Engineer: The target is a DUF2470 domain-containing protein from Streptomyces.

Target sequence: MLYAADAPPVRAATHVVDDELPVVLELTDVAPVSVPHRIRGRAWVSGWLTCLPGVAEQGRMMLRLEVGEARVDDLWGTAGIDAEEFAAAAPDPLHAHETELLQHLAAAHGDRLRELASLLGERSAALVPTRDVAPLALDRFGLRVRFSAGPGDCFDARFDFPEPVREVSELRREMHRLFEAARA

Starting minibinder sequence: MQEIEVDEEDAEIIQEGNVQYIYFTYTDPDSGRIFEIRIKIRDRDPDMSLTDFIILIPNISYKF

The predicted pose of the binder on its target:
């Protein structure tokens, strides 16, 4: 009676199917407008990849990232996020329109964006001739703008809307109110 | 959940022992946001092939 030398293949196949693979997903958010250093932020989502039913179908493998935690380092600062906070997160009301809106502001409203510096008070006096102005981010609470006078001479500022935008239809009013405040 | 299909033709895949790195650029079709994505997978058996796969990732359209 001969020993079957091929008994191990069943174990190897089982281990592949049962594995949970530790994973880190790193995302780098790139500004949709032309600016030096176009990175708006980074996020790291840590967890595990698991195979879902259907891996053997159609020759494709479907993997799910099970979130354990995340970390964000962006224009708002650095924050740690646990799995429950991550799962409860919702997109900003403007998220689907942000790229288009920023590109429009950059192309059509450069002078008005430059005028926003008047809202910074004493800081606006410290902005010795601004060469470039770029809108970086837009959410329900306001607009972030980069002012640049030269290499390594950049300053980012946040301009809050008088009222948070709940839907994109309210944005024109709040932007108008912001620009009018800058002219006063 | 977002479905991100990663094809070998659209990504750079690097294996270092039992760690795999996958690099690609993703444009979110809903917002037009551009992400540079790096996935680091540990304890990846180098003998297991992932020729085509779809990764279900959490909602990455959330504001950073």
């Amino acid at each position: 009676m001969l020993y079957a030398a091929d008994a191990p293949p069943v174990r190897a196949a089982t281990h592949v199917v049962d594995d949970e693979l530790p994973v880190v997903l790193e995302l780098t958010d790139v500004a949709p407008v032309s600016v030096p250093h176009r990175i708006r932020g980074r996020a790291w989502v840590s967890g595990w990849l698991t195979c879902l039913p259907g891996v053997a179908e159609q020759g494709r493998m479907m993997l799910r990232l099970e979130v354990g935690e995340a970390r964000v380092d962006d224009l708002w600062g650095t924050a740690g996020i646990d799995a429950e906070e991550f799962a409860a997160a919702a997109p900003d009301p403007l998220h689907a329109h942000e790229t288009e809106l920023l590109q429009h502001l950059a192309a059509a409203h450069g002078d008005r964006l430059r005028e926003l510096a008047s809202l910074l008070g004493e800081r606006s006096a410290a902005l010795v001739p601004t060469r470039d102005v770029a809108p970086l981010a837009l959410d329900r609470f306001g607009l972030r703008v980069r002012f640049s006078a030269g290499p390594g001479d950049c300053f980012d500022a946040r301009f809050d809307f008088p009222e948070p935008v709940r839907e994109v239809s309210e944005l024109r009013r709040e932007m108008h109110r912001l620009f009018e405040a800058a002219r006063a | 959940m977002q479905e991100i299909e990663v094809d070998e033709e659209d990504a750079e895949i690097i294996q270092e022992g039992n760690v795999q790195y996958i690099y690609f650029t993703y444009t979110d079709p809903d917002s037009g946001r551009i992400f540079e994505i790096r996935i680091k997978i540990r304890d990846r058996d180098p003998d297991m092939s992932l020729t085509d796969f779809i990764i279900l990732i959490p909602n990455i359209s959330y504001k950073f």

Analyst: All structures and binding effects here are computed predictions, not laboratory measurements.

Engineer: Does the binder tolerate p.Leu50Asp + p.Phe53Arg without loss of affinity?

Analyst: No, predicted affinity falls far below that of the starting design, our reference. There, binder loop residue Leu50 rests on target Met61, and strand residue Phe53 on target Met61 and Leu63. The variant cannot be placed reliably. Charged side chains probably suit this hydrophobic patch poorly, though neither mutation can be blamed alone.

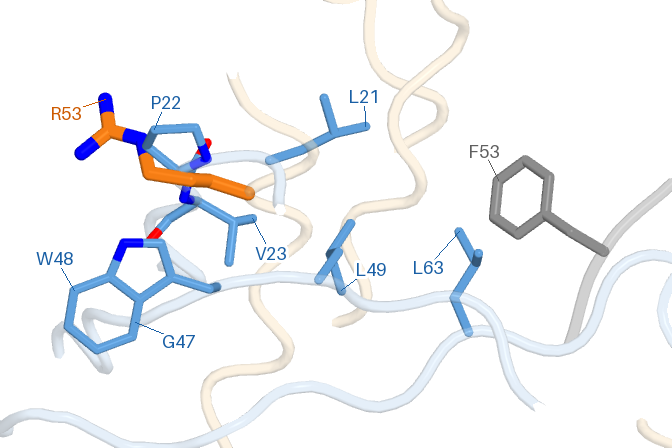
Binder p.Phe53Arg is overlaid on the reference pose near target Leu21, Leu49 and Leu63, with the old side chain gray, the new one orange and target residues blue. Only one of the repeated predictions is pictured each time, with dashes for its possible hydrogen bonds; the text follows the consensus of the predictions, so the two can differ.

Engineer: Is the p.Leu56Val variant predicted to be the better binder?

Analyst: No, it is predicted to be comparable, so the reference stands. The shorter valine gives up leucine's packing against target Met62 and Arg64 but keeps the strand's backbone hydrogen bonds to target Leu63 and Leu65. That pairing may matter more here than side-chain reach.

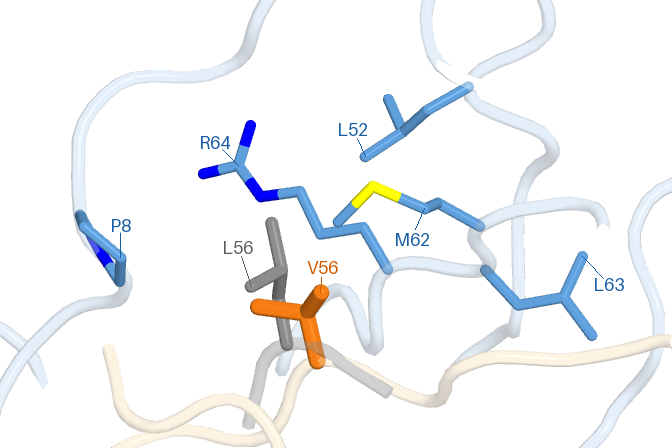
Binder p.Leu56Val is shown with target Leu52, Met62, Leu63 and Arg64.

Engineer: Which direction does affinity move with p.Ile41Tyr + p.Pro58Tyr?

Analyst: Steeply downward, in the prediction. In the reference, binder strand residue Ile41 lies against target Leu21 and Leu49, and loop residue Pro58 against target Leu65, Val67 and Phe86. No dependable pose emerges for the variant. Bulky tyrosines may crowd these sites, and losing proline may loosen the loop, but the effects cannot be separated.

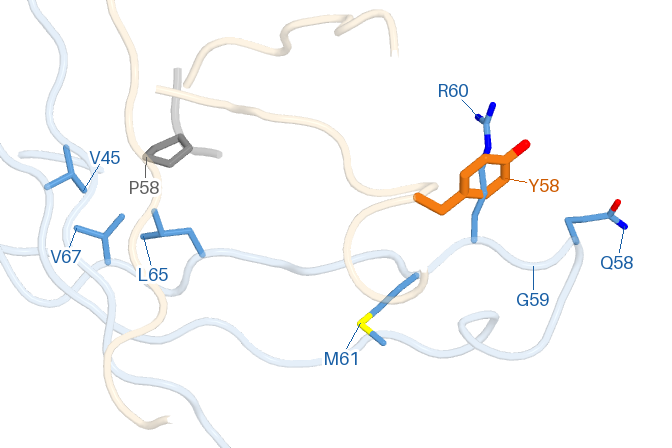
Binder p.Pro58Tyr is overlaid on the reference pose near target Val45, Leu65 and Val67.

Engineer: Is the p.Asp30Glu variant a weaker or stronger partner for the target?

Analyst: Stronger, the prediction says, and it becomes the reference. Binder Asp30, in a loop, only grazes target Ala96, whereas glutamate settles against target His95. The charge is unchanged, so the extra reach plausibly helps. Elsewhere, binder Ile37 and Ile41 gain packing with target Leu25 and Val23 respectively, and binder Asn59 hydrogen-bonds to the backbone of target Ala87.

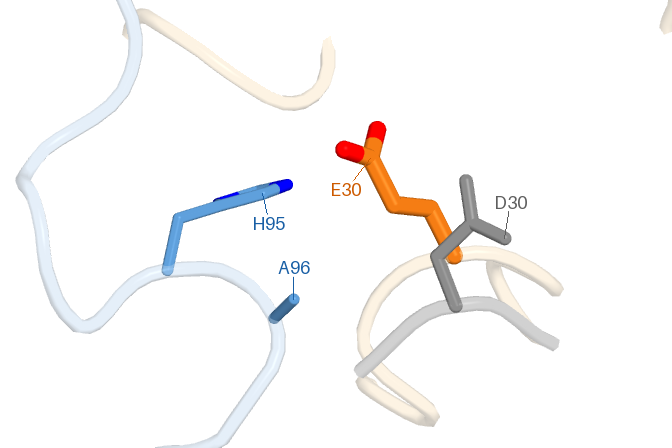
Binder p.Asp30Glu is shown with target His95 and Ala96.

Engineer: With Glu30 carried forward, does p.Lys63Arg improve affinity?

Analyst: No, predicted affinity is steady. Lysine and arginine at this loop position both lean on target Ile81 and Ala89. Each has a long aliphatic stem and a positive tip, which may make them interchangeable here.

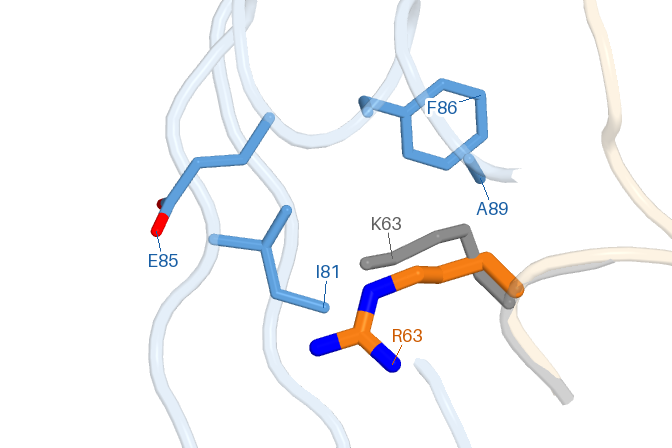
Binder p.Lys63Arg is shown with target Ile81, Glu85, Phe86 and Ala89.

Engineer: Is p.Asp52Gly tolerated without loss of affinity?

Analyst: Yes, with computed affinity about unchanged. Glycine loses this loop residue's packing against target Arg60 but retains its backbone hydrogen bond to target Met61. Other contacts rearrange: target Arg60 swaps its salt bridge from binder Glu5 to Glu9, binder Glu3 pairs with target Arg64, and binder Ile41 leaves target Leu49. Gains and losses may cancel.

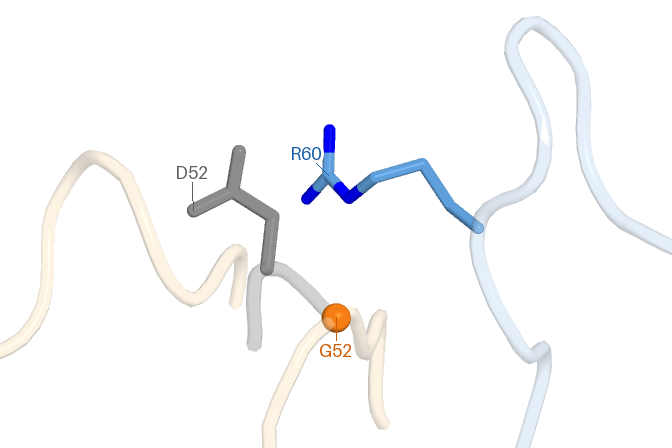
Binder p.Asp52Gly is shown beside target Arg60.

Engineer: Is the p.Arg33Lys variant predicted to bind better?

Analyst: No, it is predicted to bind comparably. Binder Arg33, on a strand, forms a salt bridge with target Asp29, while lysine forms one with target Glu98 instead. Both sit near the positive target Arg40, so the mutation seems to exchange partners without relieving that repulsion.

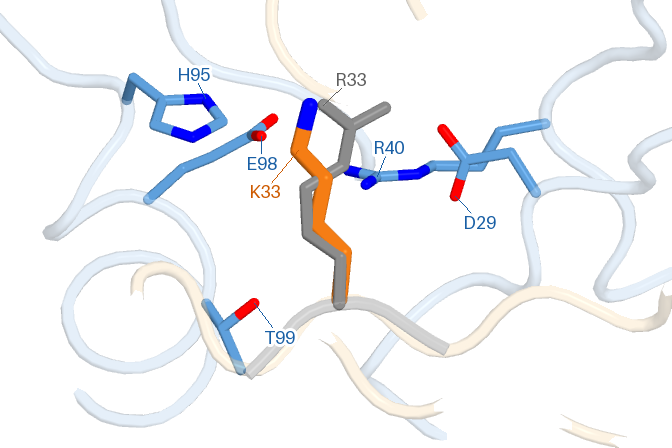
Binder p.Arg33Lys is shown with target Asp29, Arg40 and Glu98.

Engineer: Which way does affinity move with p.Phe64Met?

Analyst: Nowhere much, as modelled. The binder's terminal phenylalanine touches target Ala43 and Val72. Methionine keeps target Ala43 and trades Val72 for Asp29 and Arg42. A flexible hydrophobic side chain apparently serves as well as the ring.

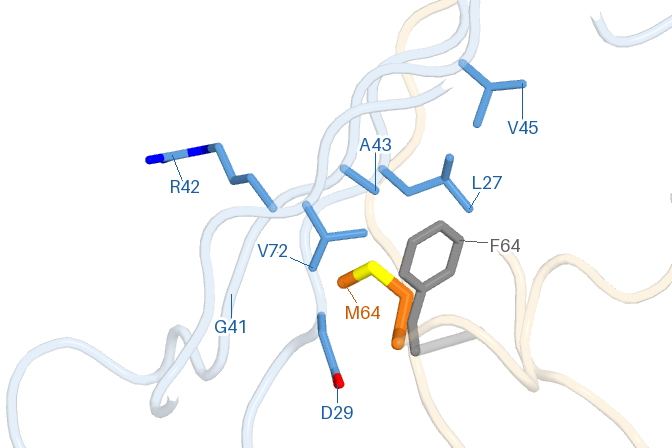
Binder p.Phe64Met is shown with target Asp29, Arg42, Ala43 and Val72.

Engineer: Does p.Tyr62Leu make a weaker or stronger partner?

Analyst: Neither, by prediction. Binder Tyr62, in a loop, covers target Ala89, Ala90, Pro91 and His95, and leucine exchanges the His95 contact for target Phe86. The pose shifts: binder Ile55 meets target Leu49 and binder Ser61 meets target His95, while binder Ile37 and Ile41 leave target Leu25 and Val23. These adjustments may offset one another.

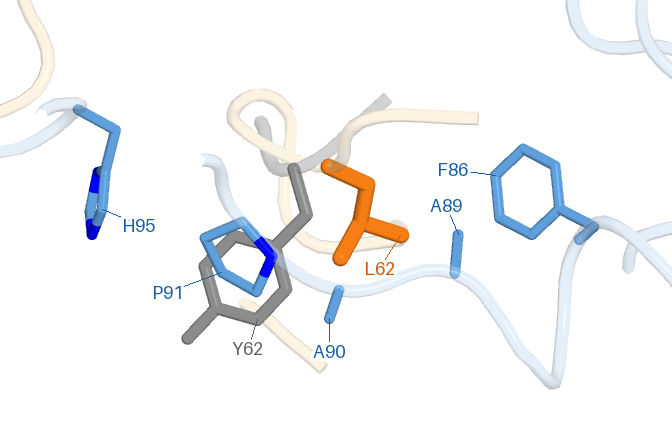
Binder p.Tyr62Leu is shown with target Phe86, Ala89, Ala90, Pro91 and His95.

Engineer: Tell me whether p.Asp52Ser improves affinity.

Analyst: It does not; expected affinity holds steady. Serine keeps aspartate's packing against target Arg60 and its backbone bond to target Met61, although binder Asn59 loses its bond to target Ala87. Together with the glycine variant, this suggests that position 52 needs no negative charge.

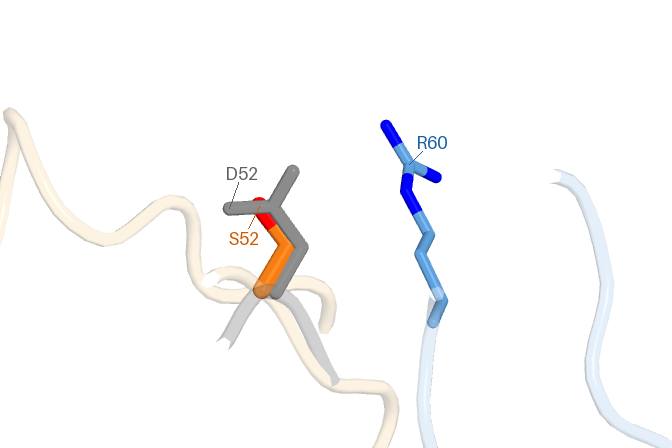
Binder p.Asp52Ser is shown beside target Arg60.

Engineer: Can the binder take p.Arg33Gln without losing affinity?

Analyst: Yes, predicted affinity is about the same. Neutral glutamine avoids the like charge of target Arg40 and replaces the salt bridge with hydrogen bonds to target Asp29, Thr99 and the Val30 backbone. However, binder Ser31 and Ile34 lose their own bonds to target Thr99 and Val30, which may cancel any benefit.

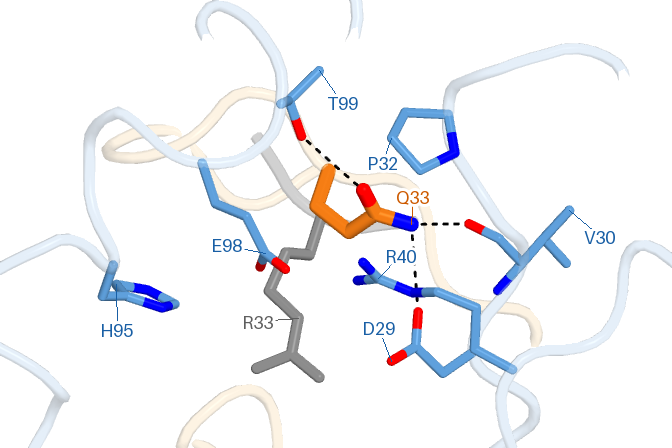
Binder p.Arg33Gln is shown with target Asp29, Val30, Arg40 and Thr99.

Engineer: Is the p.Glu36Asp variant expected to be the better binder?

Analyst: No, it is expected to be comparable. Either residue pairs with target Thr28 through the strand's backbone, so shortening the acidic side chain probably disturbs little.

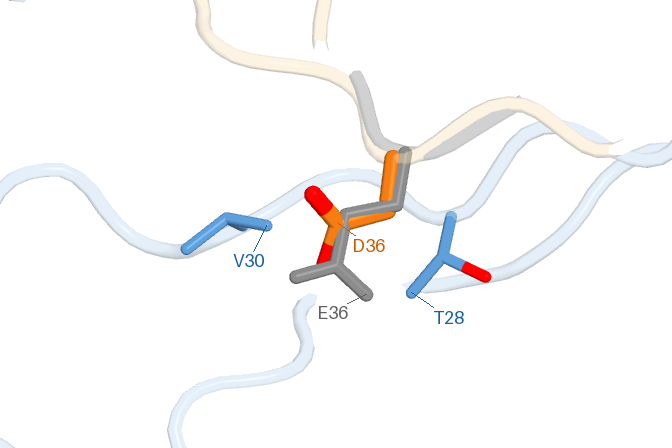
Binder p.Glu36Asp is shown with target Thr28 and Val30.

Engineer: In which direction does p.Phe35Gly move affinity?

Analyst: Far downward, as computed. Binder Phe35 lies across target Leu27 and Asp29, whereas glycine makes no lasting contact. Neighbouring binder Ile34 also loses its packing and backbone bond with target Val30. Removing the ring likely uncovers hydrophobic surface, and glycine's flexibility may also unsettle the strand.

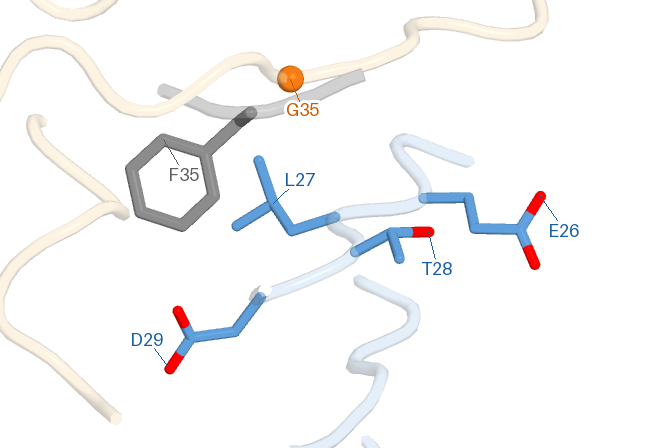
Binder p.Phe35Gly is shown with target Glu26, Leu27, Thr28 and Asp29.

Engineer: Is the p.Ile54Met variant a weaker or stronger partner?

Analyst: Apparently neither, going by the prediction. Like isoleucine, methionine rests against target Arg60 and Met62 and keeps the strand's backbone bonds to target Met61 and Leu63. It seems to fill the same role, and the lost bond between binder Asn59 and target Ala87 carries no evident cost.

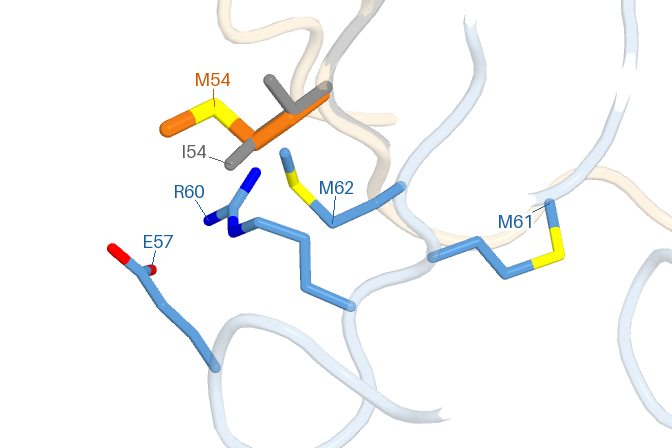
Binder p.Ile54Met is shown with target Arg60, Met61 and Met62.

Engineer: Does p.Ile54Leu improve affinity for the target?

Analyst: No, predicted affinity drops. Leucine retains the backbone bonds and the contact with target Met62, but no longer packs against target Arg60. Since unbranched methionine is tolerated, losing isoleucine's branch near the backbone cannot be the whole explanation. Leucine's forked end may simply fit this surface less well.

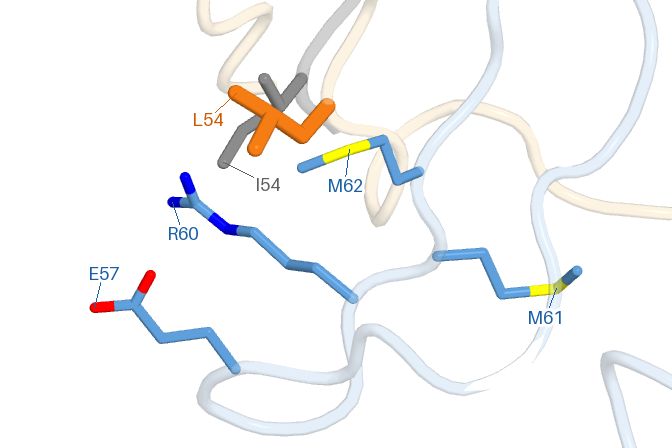
Binder p.Ile54Leu is shown with target Arg60, Met61 and Met62.

Engineer: Is p.Ile34Leu tolerated without loss of affinity?

Analyst: Yes, modelled affinity is essentially unchanged. At this strand position, both residues touch target Val30 and hydrogen-bond to its backbone. The same substitution is costly at binder position 54, so this site seems less particular about shape.

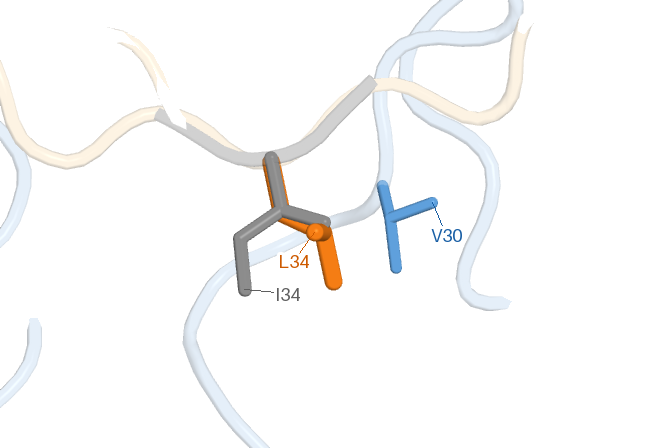
Binder p.Ile34Leu is shown beside target Val30.

Engineer: Is the p.Ile39Leu + p.Asp43Leu variant predicted to be the better binder?

Analyst: Yes, it is predicted to be better and becomes the reference. Binder Leu39, on a strand, meets target Leu25 just as isoleucine does. In the binder's loop, Asp43 only brushes target Leu21 and Pro22, and Leu43 only brushes Leu21, so local contacts explain little.

Elsewhere, binder Arg44 gains a salt bridge to target Asp19, binder Ile55 reaches target Leu49, and binder Ser61 hydrogen-bonds to target His95. These may outweigh the contacts that binder Ile41 and Asp52 lose with target Val23 and Met61. Neither mutation can be credited alone.

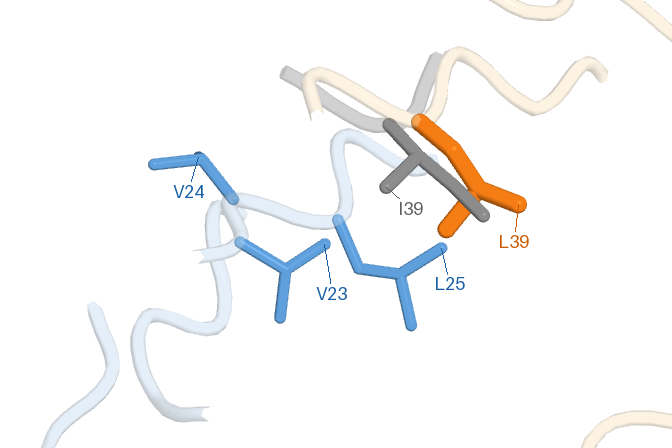
Binder p.Ile39Leu is shown with target Val23, Val24 and Leu25.

Engineer: Which design is best overall?

Analyst: The one carrying p.Asp30Glu + p.Ile39Leu + p.Asp43Leu. It is predicted to bind far better than the start, with a confidently modelled interface.

Its sequence: MQEIEVDEEDAEIIQEGNVQYIYFTYTDPESGRIFEIRLKIRLRDPDMSLTDFIILIPNISYKF

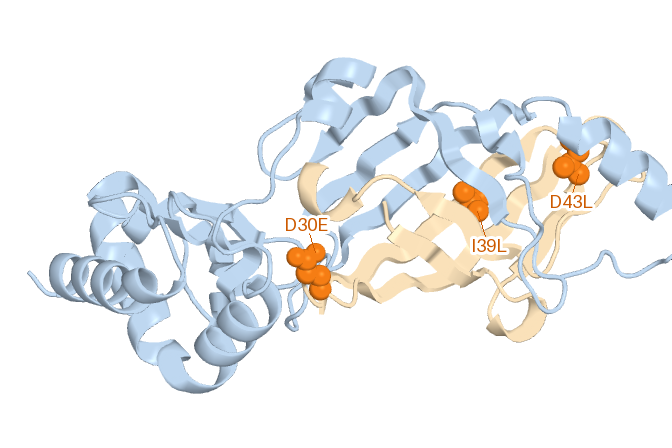
The whole final complex is shown with the target pale blue, the binder pale orange and side chains that differ from the start as orange spheres.

Engineer: What does this target want from a binder?

Analyst: The predictions favor binder strands that pair with the target's backbone along Pro22 to Val30 and Met61 to Leu65, supported by hydrophobic side chains. On the binder, that means keeping phenylalanine at 35 and isoleucine or methionine at 54. Leu50 with Phe53, Ile41 with Pro58, and Leu39 with Leu43 are also favored, though judged only as pairs. At binder position 30, glutamate is preferred to aspartate, apparently to reach target His95.

Binder positions 33, 34, 36, 52, 56 and 62 to 64 accept the replacements discussed with little predicted change. The predictions argue against glycine at 35, leucine at 54, charges at 50 and 53 together, and tyrosines at 41 and 58 together.